# Design review: a minibinder for the ribonuclease P protein component

A lysine projects from a strand of the ribonuclease P protein component from Saprospiraceae, offering a binder both a hydrocarbon stem to lie against and a positive tip to pair with. Around it, the site combines nonpolar strand residues, exposed backbone and more basic side chains.

The target sequence is: MKRPFSFPKSQRLKNPLSISILFQSGDNVFSYPVKMVFSFEADPVCHPSFKAAVSVPKKSFKKAVDRNRLKRHMREAIRLNQSLIPVREGHTLRFIIIYAAREVLPAQQIHKAVRYLFEKLNKDEN

The starting design, a 66-residue minibinder, is: QNFFFSLEEFIEIAIDLLGEEIAERRIKPMVEEIEKEKNPFIKNRLIKAYALKLLDLEEEEEKKNQ

This is the structural model for those sequences.
Amino acid sequence: MKRPFSFPKSQRLKNPLSISILFQSGDNVFSYPVKMVFSFEADPVCHPSFKAAVSVPKKSFKKAVDRNRLKRHMREAIRLNQSLIPVREGHTLRFIIIYAAREVLPAQQIHKAVRYLFEKLNKDEN
Amino acid sequence: QNFFFSLEEFIEIAIDLLGEEIAERRIKPMVEEIEKEKNPFIKNRLIKAYALKLLDLEEEEEKKNQ
């Protein structure tokens, strides 16, 4: 929760912001009740193959217990479905999954939605 | 459609990932750049790009505060 993953080994990304990076910046995909912003970024070391975070807006959920429960389910959905996360040689997938509904929905529905997000990333290669 | 999420949502995500105090300090130049952009499509791309940069900021801040 405080730390999503252990620190990548020698991977240090110093990404100065520039106009050119905007043309390479992220894309997004939606699957109720979640949405995702993502980018495949060049990374010759390619370990780990992805970096992720989850977020639940305070604006939508005033109670911390509800936000923490939703975040737990979203992290579990990522962890249990890692095999669906696309791997591109020489790249790291970076993404944030954001809870987009206004009600607390069941974990199974969140898991289904996260799987769809990952499947959508694979199909965009067509 | 093209406005997948707003500047307000970006700030909320930043606070969620970094905590309020750190987010206010670390994202101020990003917010200023986003607010200056008048083209709504470029603004939306800035917001998405900066959201992904939050992953880097979270990692950096965790190392400093360990």
């Amino acid at each position: 929760m405080k730390r999503p993953f252990s620190f990548p080994k020698s991977q240090r990304l110093k990404n100065p912001l520039s106009i050119s990076i905007l043309f390479q910046s992220g894309d997004n995909v939606f699957s109720y009740p979640v949405k995702m912003v993502f980018s495949f970024e060049a990374d010759p070391v390619c370990h780990p193959s992805f970096k992720a975070a989850v977020s639940v807006p305070k604006k939508s959920f005033k109670k911390a217990v509800d936000r923490n429960r939703l975040k737990r389910h979203m992290r579990e959905a990522i962890r249990l479905n890692q095999s669906l996360i696309p791997v591109r040689e020489g790249h790291t997938l970076r993404f944030i999954i954001i809870y987009a509904a206004r009600e607390v929905l069941p974990a199974q529905q969140i898991h289904k939605a996260v799987r769809y997000l990952f499947e959508k990333l694979n199909k965009d290669e067509n | 459609q093209n406005f997948f999420f707003s500047l307000e949502e970006f700030i909320e995500i930043a606070i969620d990932l970094l905590g309020e105090e750190i987010a206010e300090r670390r994202i101020k130049p990003m917010v200023e750049e986003i607010e200056k952009e008048k083209n709504p499509f470029i603004k939306n791309r800035l917001i998405k790009a900066y959201a992904l940069k939050l992953l880097d900021l979270e990692e950096e801040e965790e190392k400093k505060n360990q």

Every structure and outcome here comes from computation, and no affinity has been measured.

That lysine is target K35. In the starting model, binder F4 and F5 rest against it and binder E9 forms a salt bridge with it. The binder's first helix also places I13 against target S55 and I98, and D16 against target S55, V56 and K71. Its third helix lays L52 and L55 across the target's strands, while binder D56 and E59 meet positive charges. Each round applies its changes to the running best, initially this design. All changes are to binder residues.

## Round 1: E12->L

E12->L leaves predicted binding about the same. The glutamate, in the first helix, lies against target K59, and leucine does likewise, while binder A49 gains a contact with target S25. The position appears not to need a negative charge, despite the neighboring lysine. The change is not kept.

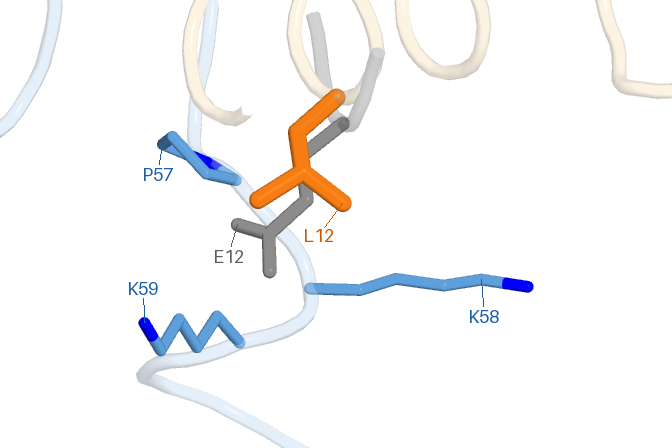
E12->L beside target P57, K58 and K59, with the old side chain in gray, the new one in orange and target residues in blue. Throughout, dashed lines are the polar contacts of just the one model drawn; the description keeps to bonds found in a majority of the models.

## Round 2: L52->H

With L52->H, predicted binding is much weaker. This third-helix leucine touches target V37, F38, S39, R94 and F95, and its backbone hydrogen-bonds to R94. Histidine retains V37, F38 and S39 and bonds to the F38 backbone, but gives up R94 and F95. Binder L17 also leaves target A53. A flat, polar ring seems a poor substitute for leucine here, even with a new hydrogen bond, and L52 stays.

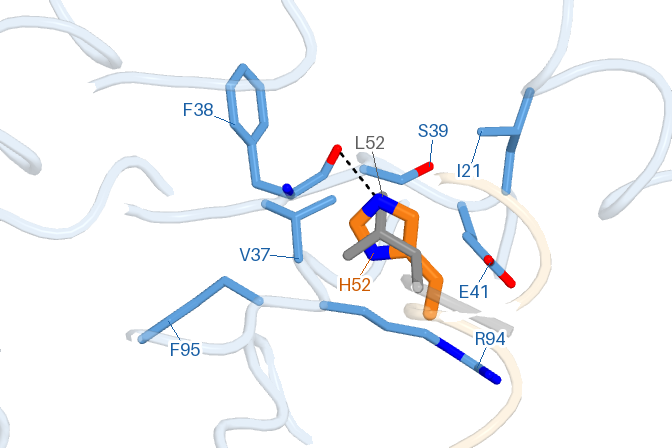
L52->H among target V37, F38, S39, R94 and F95.

## Round 3: F4->V

F4->V scores about level with the running best. In the binder's opening loop, phenylalanine leans on target K35, which the shorter valine only grazes. Binder F5 also loses target V37, and binder E8 loses its salt bridge to target K59. These contacts appear dispensable, but the change brings no gain and is dropped.

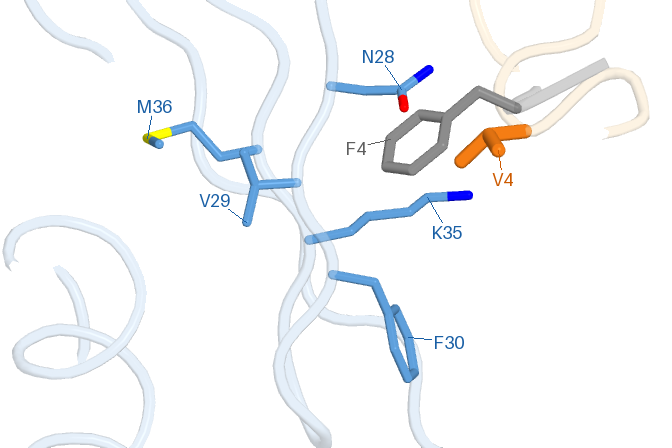
F4->V near target N28, V29, F30 and K35.

## Round 4: K48->V

The calculation is largely indifferent to K48->V. From the third helix, lysine hydrogen-bonds to target N28 and lies against V37. Valine keeps V37 and meets target G26 in a shifted pose. The new packing may offset the lost hydrogen bond. The running best keeps its lysine.

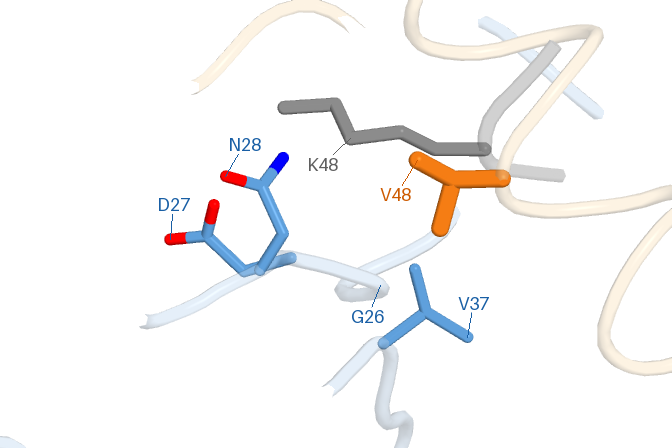
K48->V with target G26, D27, N28 and V37.

## Round 5: Y50->V and E59->W

Together, Y50->V and E59->W are predicted to impair binding severely. Both lie in the third helix. As the pose shifts, position 50 trades target L17 for F7, and tryptophan replaces the salt bridge to target K51 with only a glancing approach to P48 and K51. Binder L52 loses target V37 and F38, and binder E12 loses target K59. The missing charge pair and the displaced leucine are both plausible causes, but neither change can be blamed alone. Both are discarded.

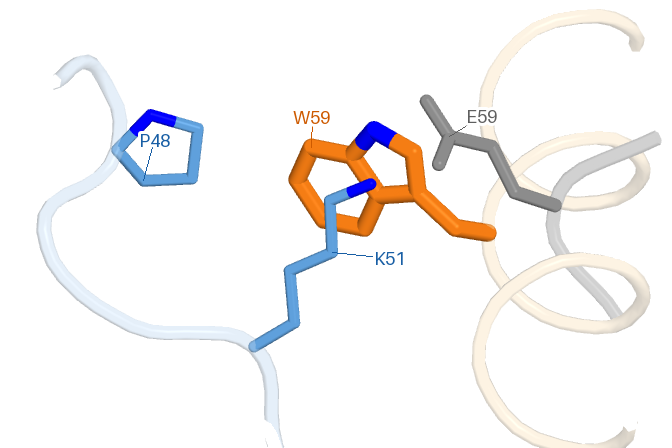
E59->W near target P48 and K51, with the old binder laid onto the new pose.

## Round 6: E12->K and E58->P

The pair E12->K and E58->P scores far below the running best. Beforehand, binder E12 rests on target K59 and binder E58 just reaches target A53. The variant cannot be placed reliably, so there are no new contacts to interpret. Lysine could be repelled by target K58 and K59, and proline could disrupt the third helix, but this round cannot separate those possibilities. Neither change is kept.

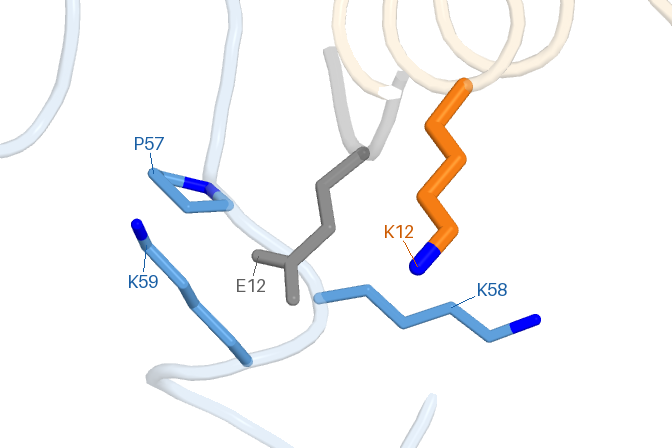
E12->K with target P57, K58 and K59.

## Round 7: E9->Q

E9->Q makes little difference to predicted binding. The first-helix salt bridge to target K35 gives way to a marginal contact. Meanwhile the binder shifts, its F3 backbone hydrogen-bonding to target N28 and its R45 to target S25. Those bonds may compensate for the lost charge pair. E9 remains.

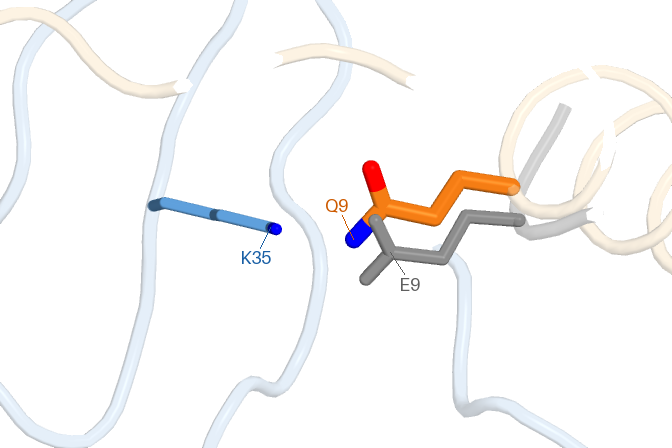
E9->Q beside target K35.

## Round 8: E59->I

The calculation disfavors E59->I. Isoleucine still touches target K51, but cannot form the glutamate's salt bridge. Because this change is made alone, it suggests that negative charge is useful at this end of the third helix and that nonpolar contact does not replace it. That reading also fits round 5. The glutamate stays.

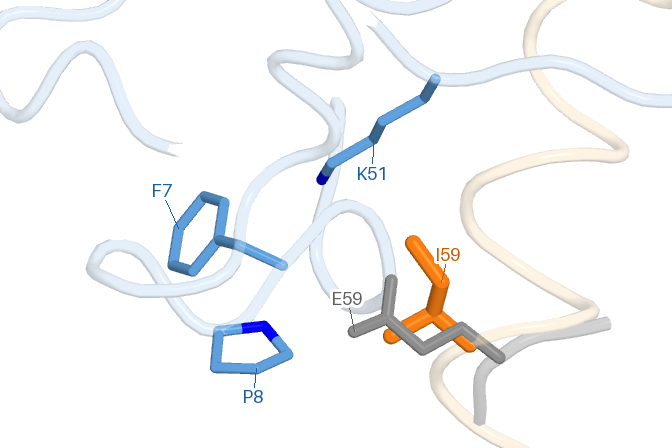
E59->I near target F7, P8 and K51.

## Round 9: L52->F

Predicted binding is far weaker with L52->F. Phenylalanine still meets target V37, F38, S39 and R94, but the F95 contact and the backbone hydrogen bond to R94 disappear. The binder moves, and its E12 leaves target K59. Since a nonpolar ring fares poorly just as histidine does, the likely problem is size or shape more than polarity. Leucine is retained.

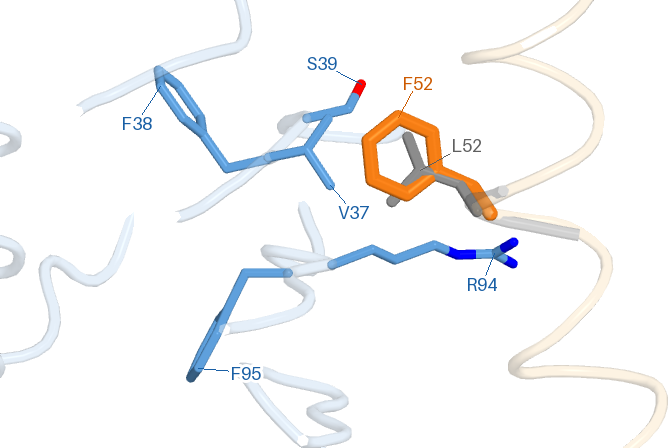
L52->F among target V37, F38, S39, R94 and F95, with the old binder superimposed on the new pose.

## Round 10: K53->T and L55->W

Combining K53->T with L55->W is predicted to impair binding. In the third helix, position 53 goes from brushing target L17 to brushing I19, L22 and R94. At position 55, tryptophan keeps the leucine's contacts with target A52, A53 and I96, loses K51 and R94, and adds F95. The pose shifts, bringing binder I42 and L46 onto target F23 and binder A49 onto target L22. The bulky ring may force a less favorable seating, although its effect is not isolated. Neither change goes forward.

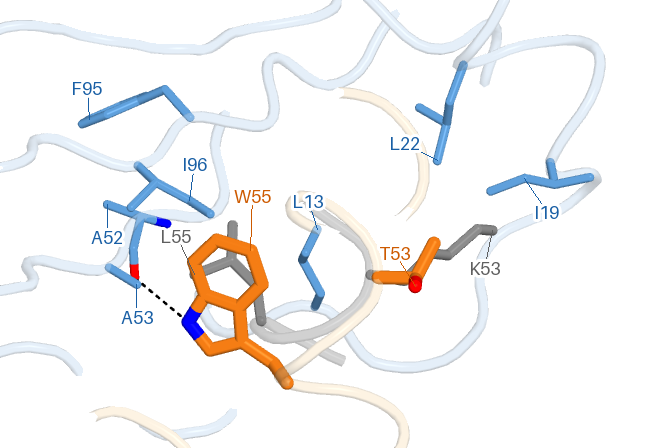
L55->W and K53->T with target I19, L22, A52, A53, F95 and I96.

## Round 11: R45->V

R45->V scores on a par with the running best. The third-helix arginine hydrogen-bonds to the backbone of target L22, whereas valine simply rests against that residue. In the adjusted pose, binder F3 also reaches target F30. Packing seems able to stand in for the hydrogen bond, but without an advantage the change is not adopted.

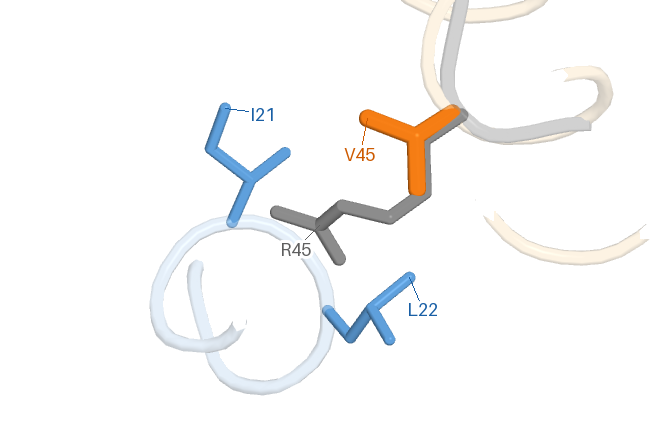
R45->V beside target I21 and L22, with the old binder overlaid on the new pose.

## Round 12: E9->R

E9->R is strongly disfavored by the calculation. The glutamate pairs with target K35, whereas the arginine variant has no dependable bound arrangement. Neutral glutamine is tolerated in round 7, so losing the salt bridge is unlikely to be the whole explanation. More probably, a long, positive side chain is unwelcome beside the target lysine. The starting design remains the running best.

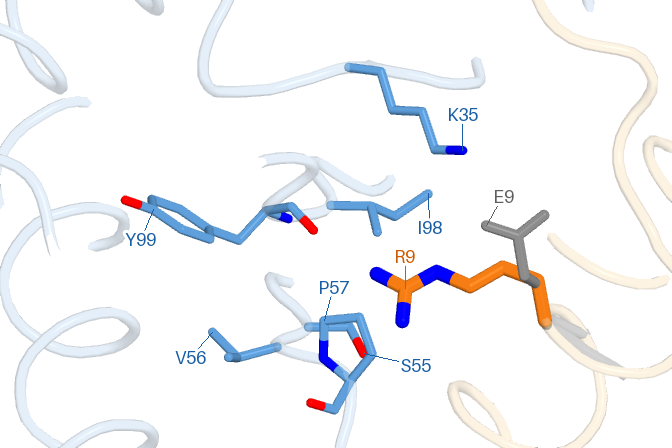
E9->R near target K35, S55, P57 and I98, with the variant laid onto the earlier design's pose.

## Round 13: F3->I and E58->R

With F3->I and E58->R, predicted binding is stronger. Loop position 3 has no persistent target contact before or after. In the third helix, a glutamate that hardly reaches target A53 becomes an arginine that hydrogen-bonds to the backbone of target A52. Binder E12 loses target K59, and binder L52 loses its backbone bond to target R94.

Arginine has the length and the donor groups to reach a backbone carbonyl, which makes the new bond a plausible source of the gain, though neither change is tested alone. Both enter the running best.

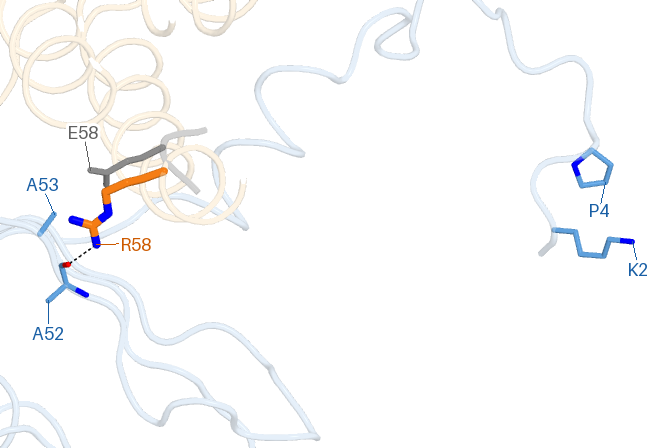
E58->R with target K2, P4, A52 and A53.

## Round 14: R45->H and L52->F

R45->H with L52->F scores far below the new running best. In that design, binder R45 touches and hydrogen-bonds to both target L22 and S25, while histidine only lies against S25. Phenylalanine at position 52 again misses target F95. Binder K48 loses its bond to target N28, and binder A49 gains target I21. Given round 9, L52->F could account for the drop, leaving the histidine's share unknown. Both changes are set aside.

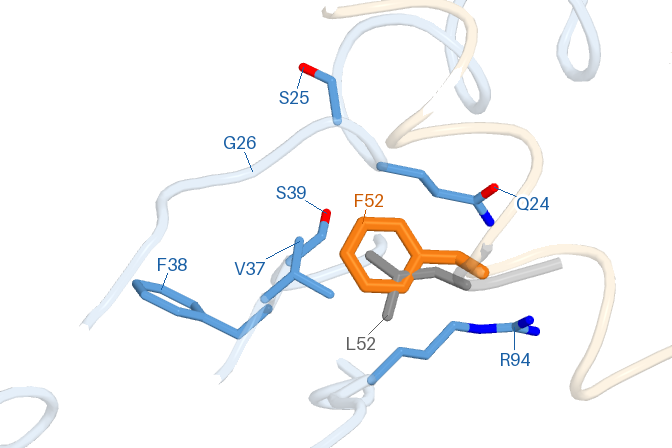
L52->F near target V37, F38, S39 and R94.

## Round 15: Q1->D

Predicted binding is essentially unchanged by Q1->D. Neither residue makes a lasting target contact from the binder's N-terminus, which fits the neutral result. Binder L46 loses a contact with target I21 at no evident cost. Q1 stays.

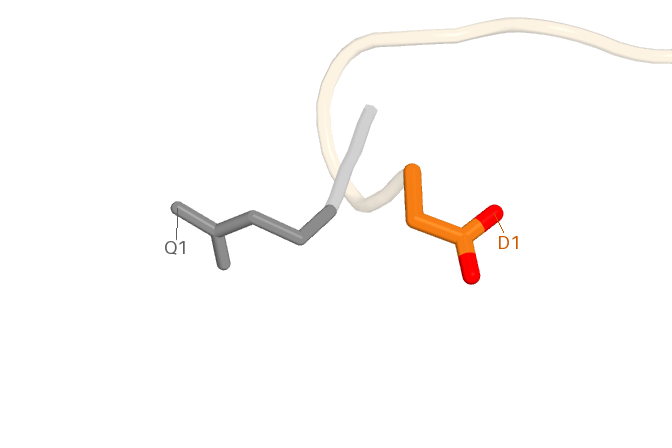
Q1->D, with no target residue close enough to be drawn.

## Round 16: A51->L

A51->L is predicted to improve binding. The third-helix alanine scarcely reaches target I96, whereas leucine extends onto target V37. Binder I3 also settles against target N28 and K35. In exchange, binder I13 loses target I96, binder R45 no longer rests on target S25, and binder L52 loses target F95.

Leucine probably fills space over a nonpolar patch that alanine leaves open. The result also suggests that losing F95 does not by itself explain the poor showing of rings at binder position 52. L51 joins I3 and R58 in the running best.

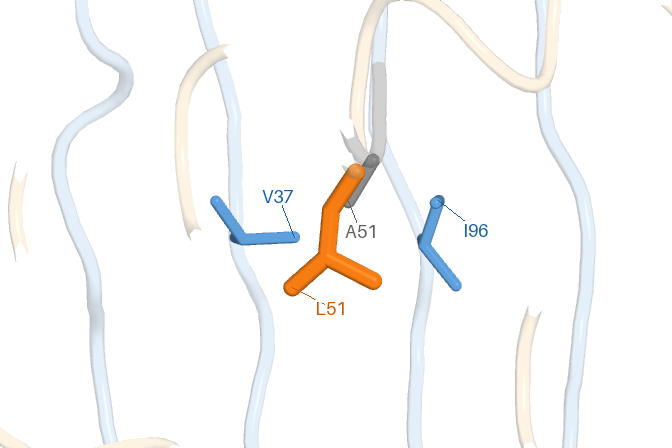
A51->L beside target V37 and I96.

## Round 17: E12->D

E12->D is neither favored nor disfavored by the calculation. In the running best, the glutamate only skims target P57, K58 and K59. The shorter aspartate sits against P57 and K58 and hydrogen-bonds to the backbone of K58 and K59. The contacts do not explain why this closer fit brings no gain. The change is not carried forward.

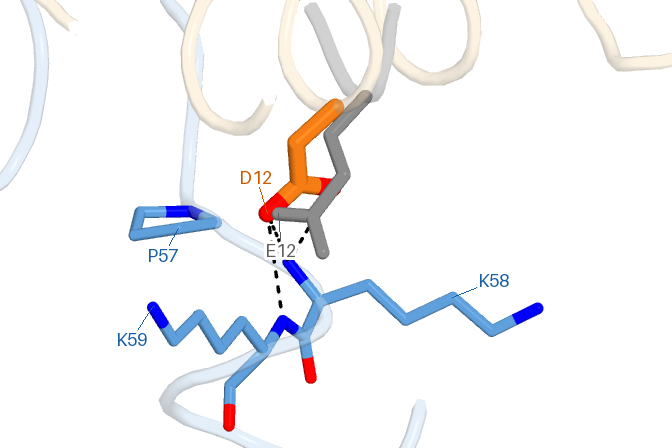
E12->D alongside target P57, K58 and K59.

## Round 18: I13->Q and R45->S

Predicted binding is much weaker after I13->Q and R45->S. The first-helix isoleucine lies on target S55 and I98; glutamine keeps I98 and hydrogen-bonds to S55. Serine at position 45 gives up the arginine's contact with target L22 and finds no stable replacement. Binder F5 loses target I98 and binder A49 loses target S25, although binder K48 bonds to the target G26 backbone and binder L52 regains target F95.

Burying a polar amide may be costly, and serine may be too small to pack as valine does in round 11. Their effects cannot be separated, and neither is kept.

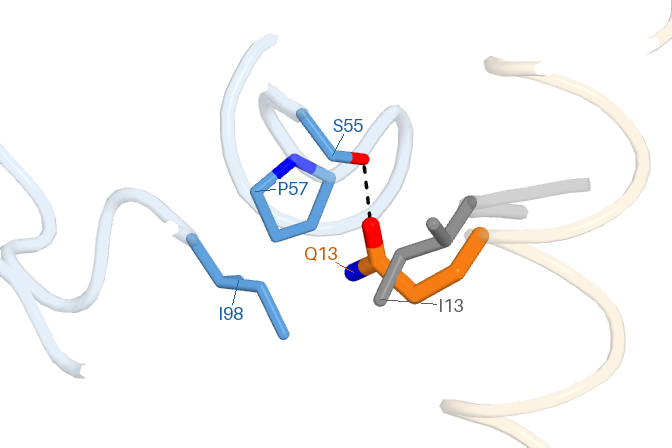
I13->Q with target S55, P57 and I98.

## Round 19: Y50->F

Y50->F scores about the same as the running best. Removing the hydroxyl turns a light touch on target I21 into a fuller contact, and binder L52 recovers target F95. The hydroxyl appears unnecessary, yet the extra packing yields no clear benefit. Tyrosine stays.

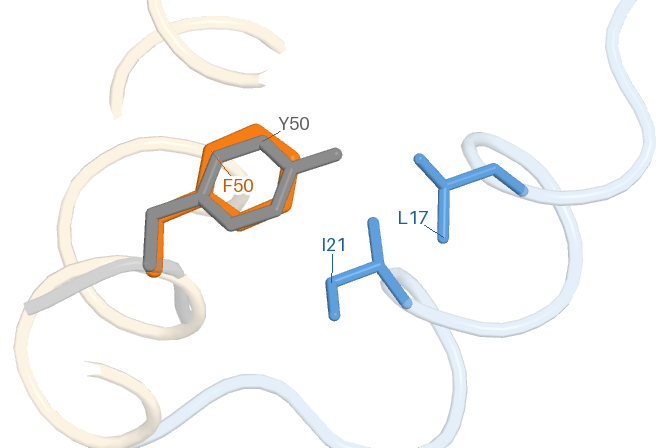
Y50->F near target L17 and I21.

## The final design: F3->I, A51->L and E58->R

The best design overall comes from round 16 and carries F3->I, A51->L and E58->R. It scores above the starting design, and its interface is predicted with confidence.

Its sequence is: QNIFFSLEEFIEIAIDLLGEEIAERRIKPMVEEIEKEKNPFIKNRLIKAYLLKLLDLREEEEKKNQ

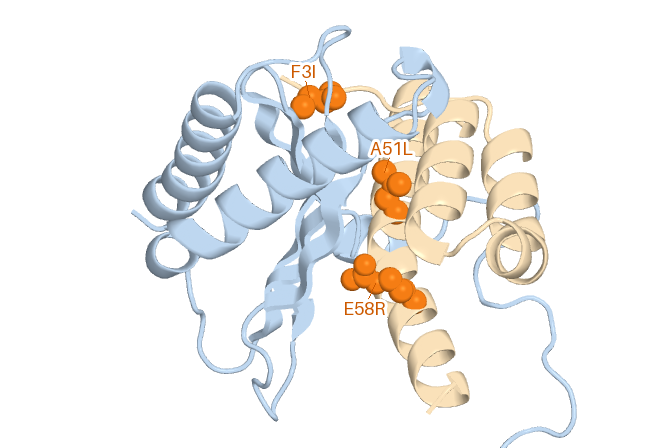
The whole final complex, with the target in pale blue, the binder in pale orange and the side chains from F3->I, A51->L and E58->R as orange spheres.

## What this target wants from a binder

The predictions favor medium-sized aliphatic side chains along the binder's third helix, where it crosses the target's strands. Binder L51 covers target V37, binder L52 spans target V37, F38, S39 and R94, and binder L55 meets target A53, R94 and I96. Single changes support leucine over alanine at position 51, and strongly over histidine or phenylalanine at 52. Tryptophan at 55 and glutamine in place of the first helix's I13 also look risky, though each is tested only in a pair.

Around this core, the calculation favors complementing the target's positive charges. An acid at binder position 59 is preferred opposite target K51. Position 9, facing target K35, accepts glutamate or glutamine, but arginine is best avoided there. Binder D16 and D56 pair with target K71 and R94 respectively, although neither is varied. Arginine at binder position 58, reaching the target A52 backbone, is favored together with isoleucine at 3, which in the final model lies along target N28, V29, F30 and K35. Proline at 58 combined with lysine at 12 is strongly disfavored.

Binder positions 1, 4, 12, 45, 48 and 50 tolerate the single changes tried, without gain, and added contacts alone are an unreliable guide to improvement. Overall, the predictions favor a leucine-rich face on the target's strands, free of bulky rings at its center and bordered by side chains compatible with the target's lysines.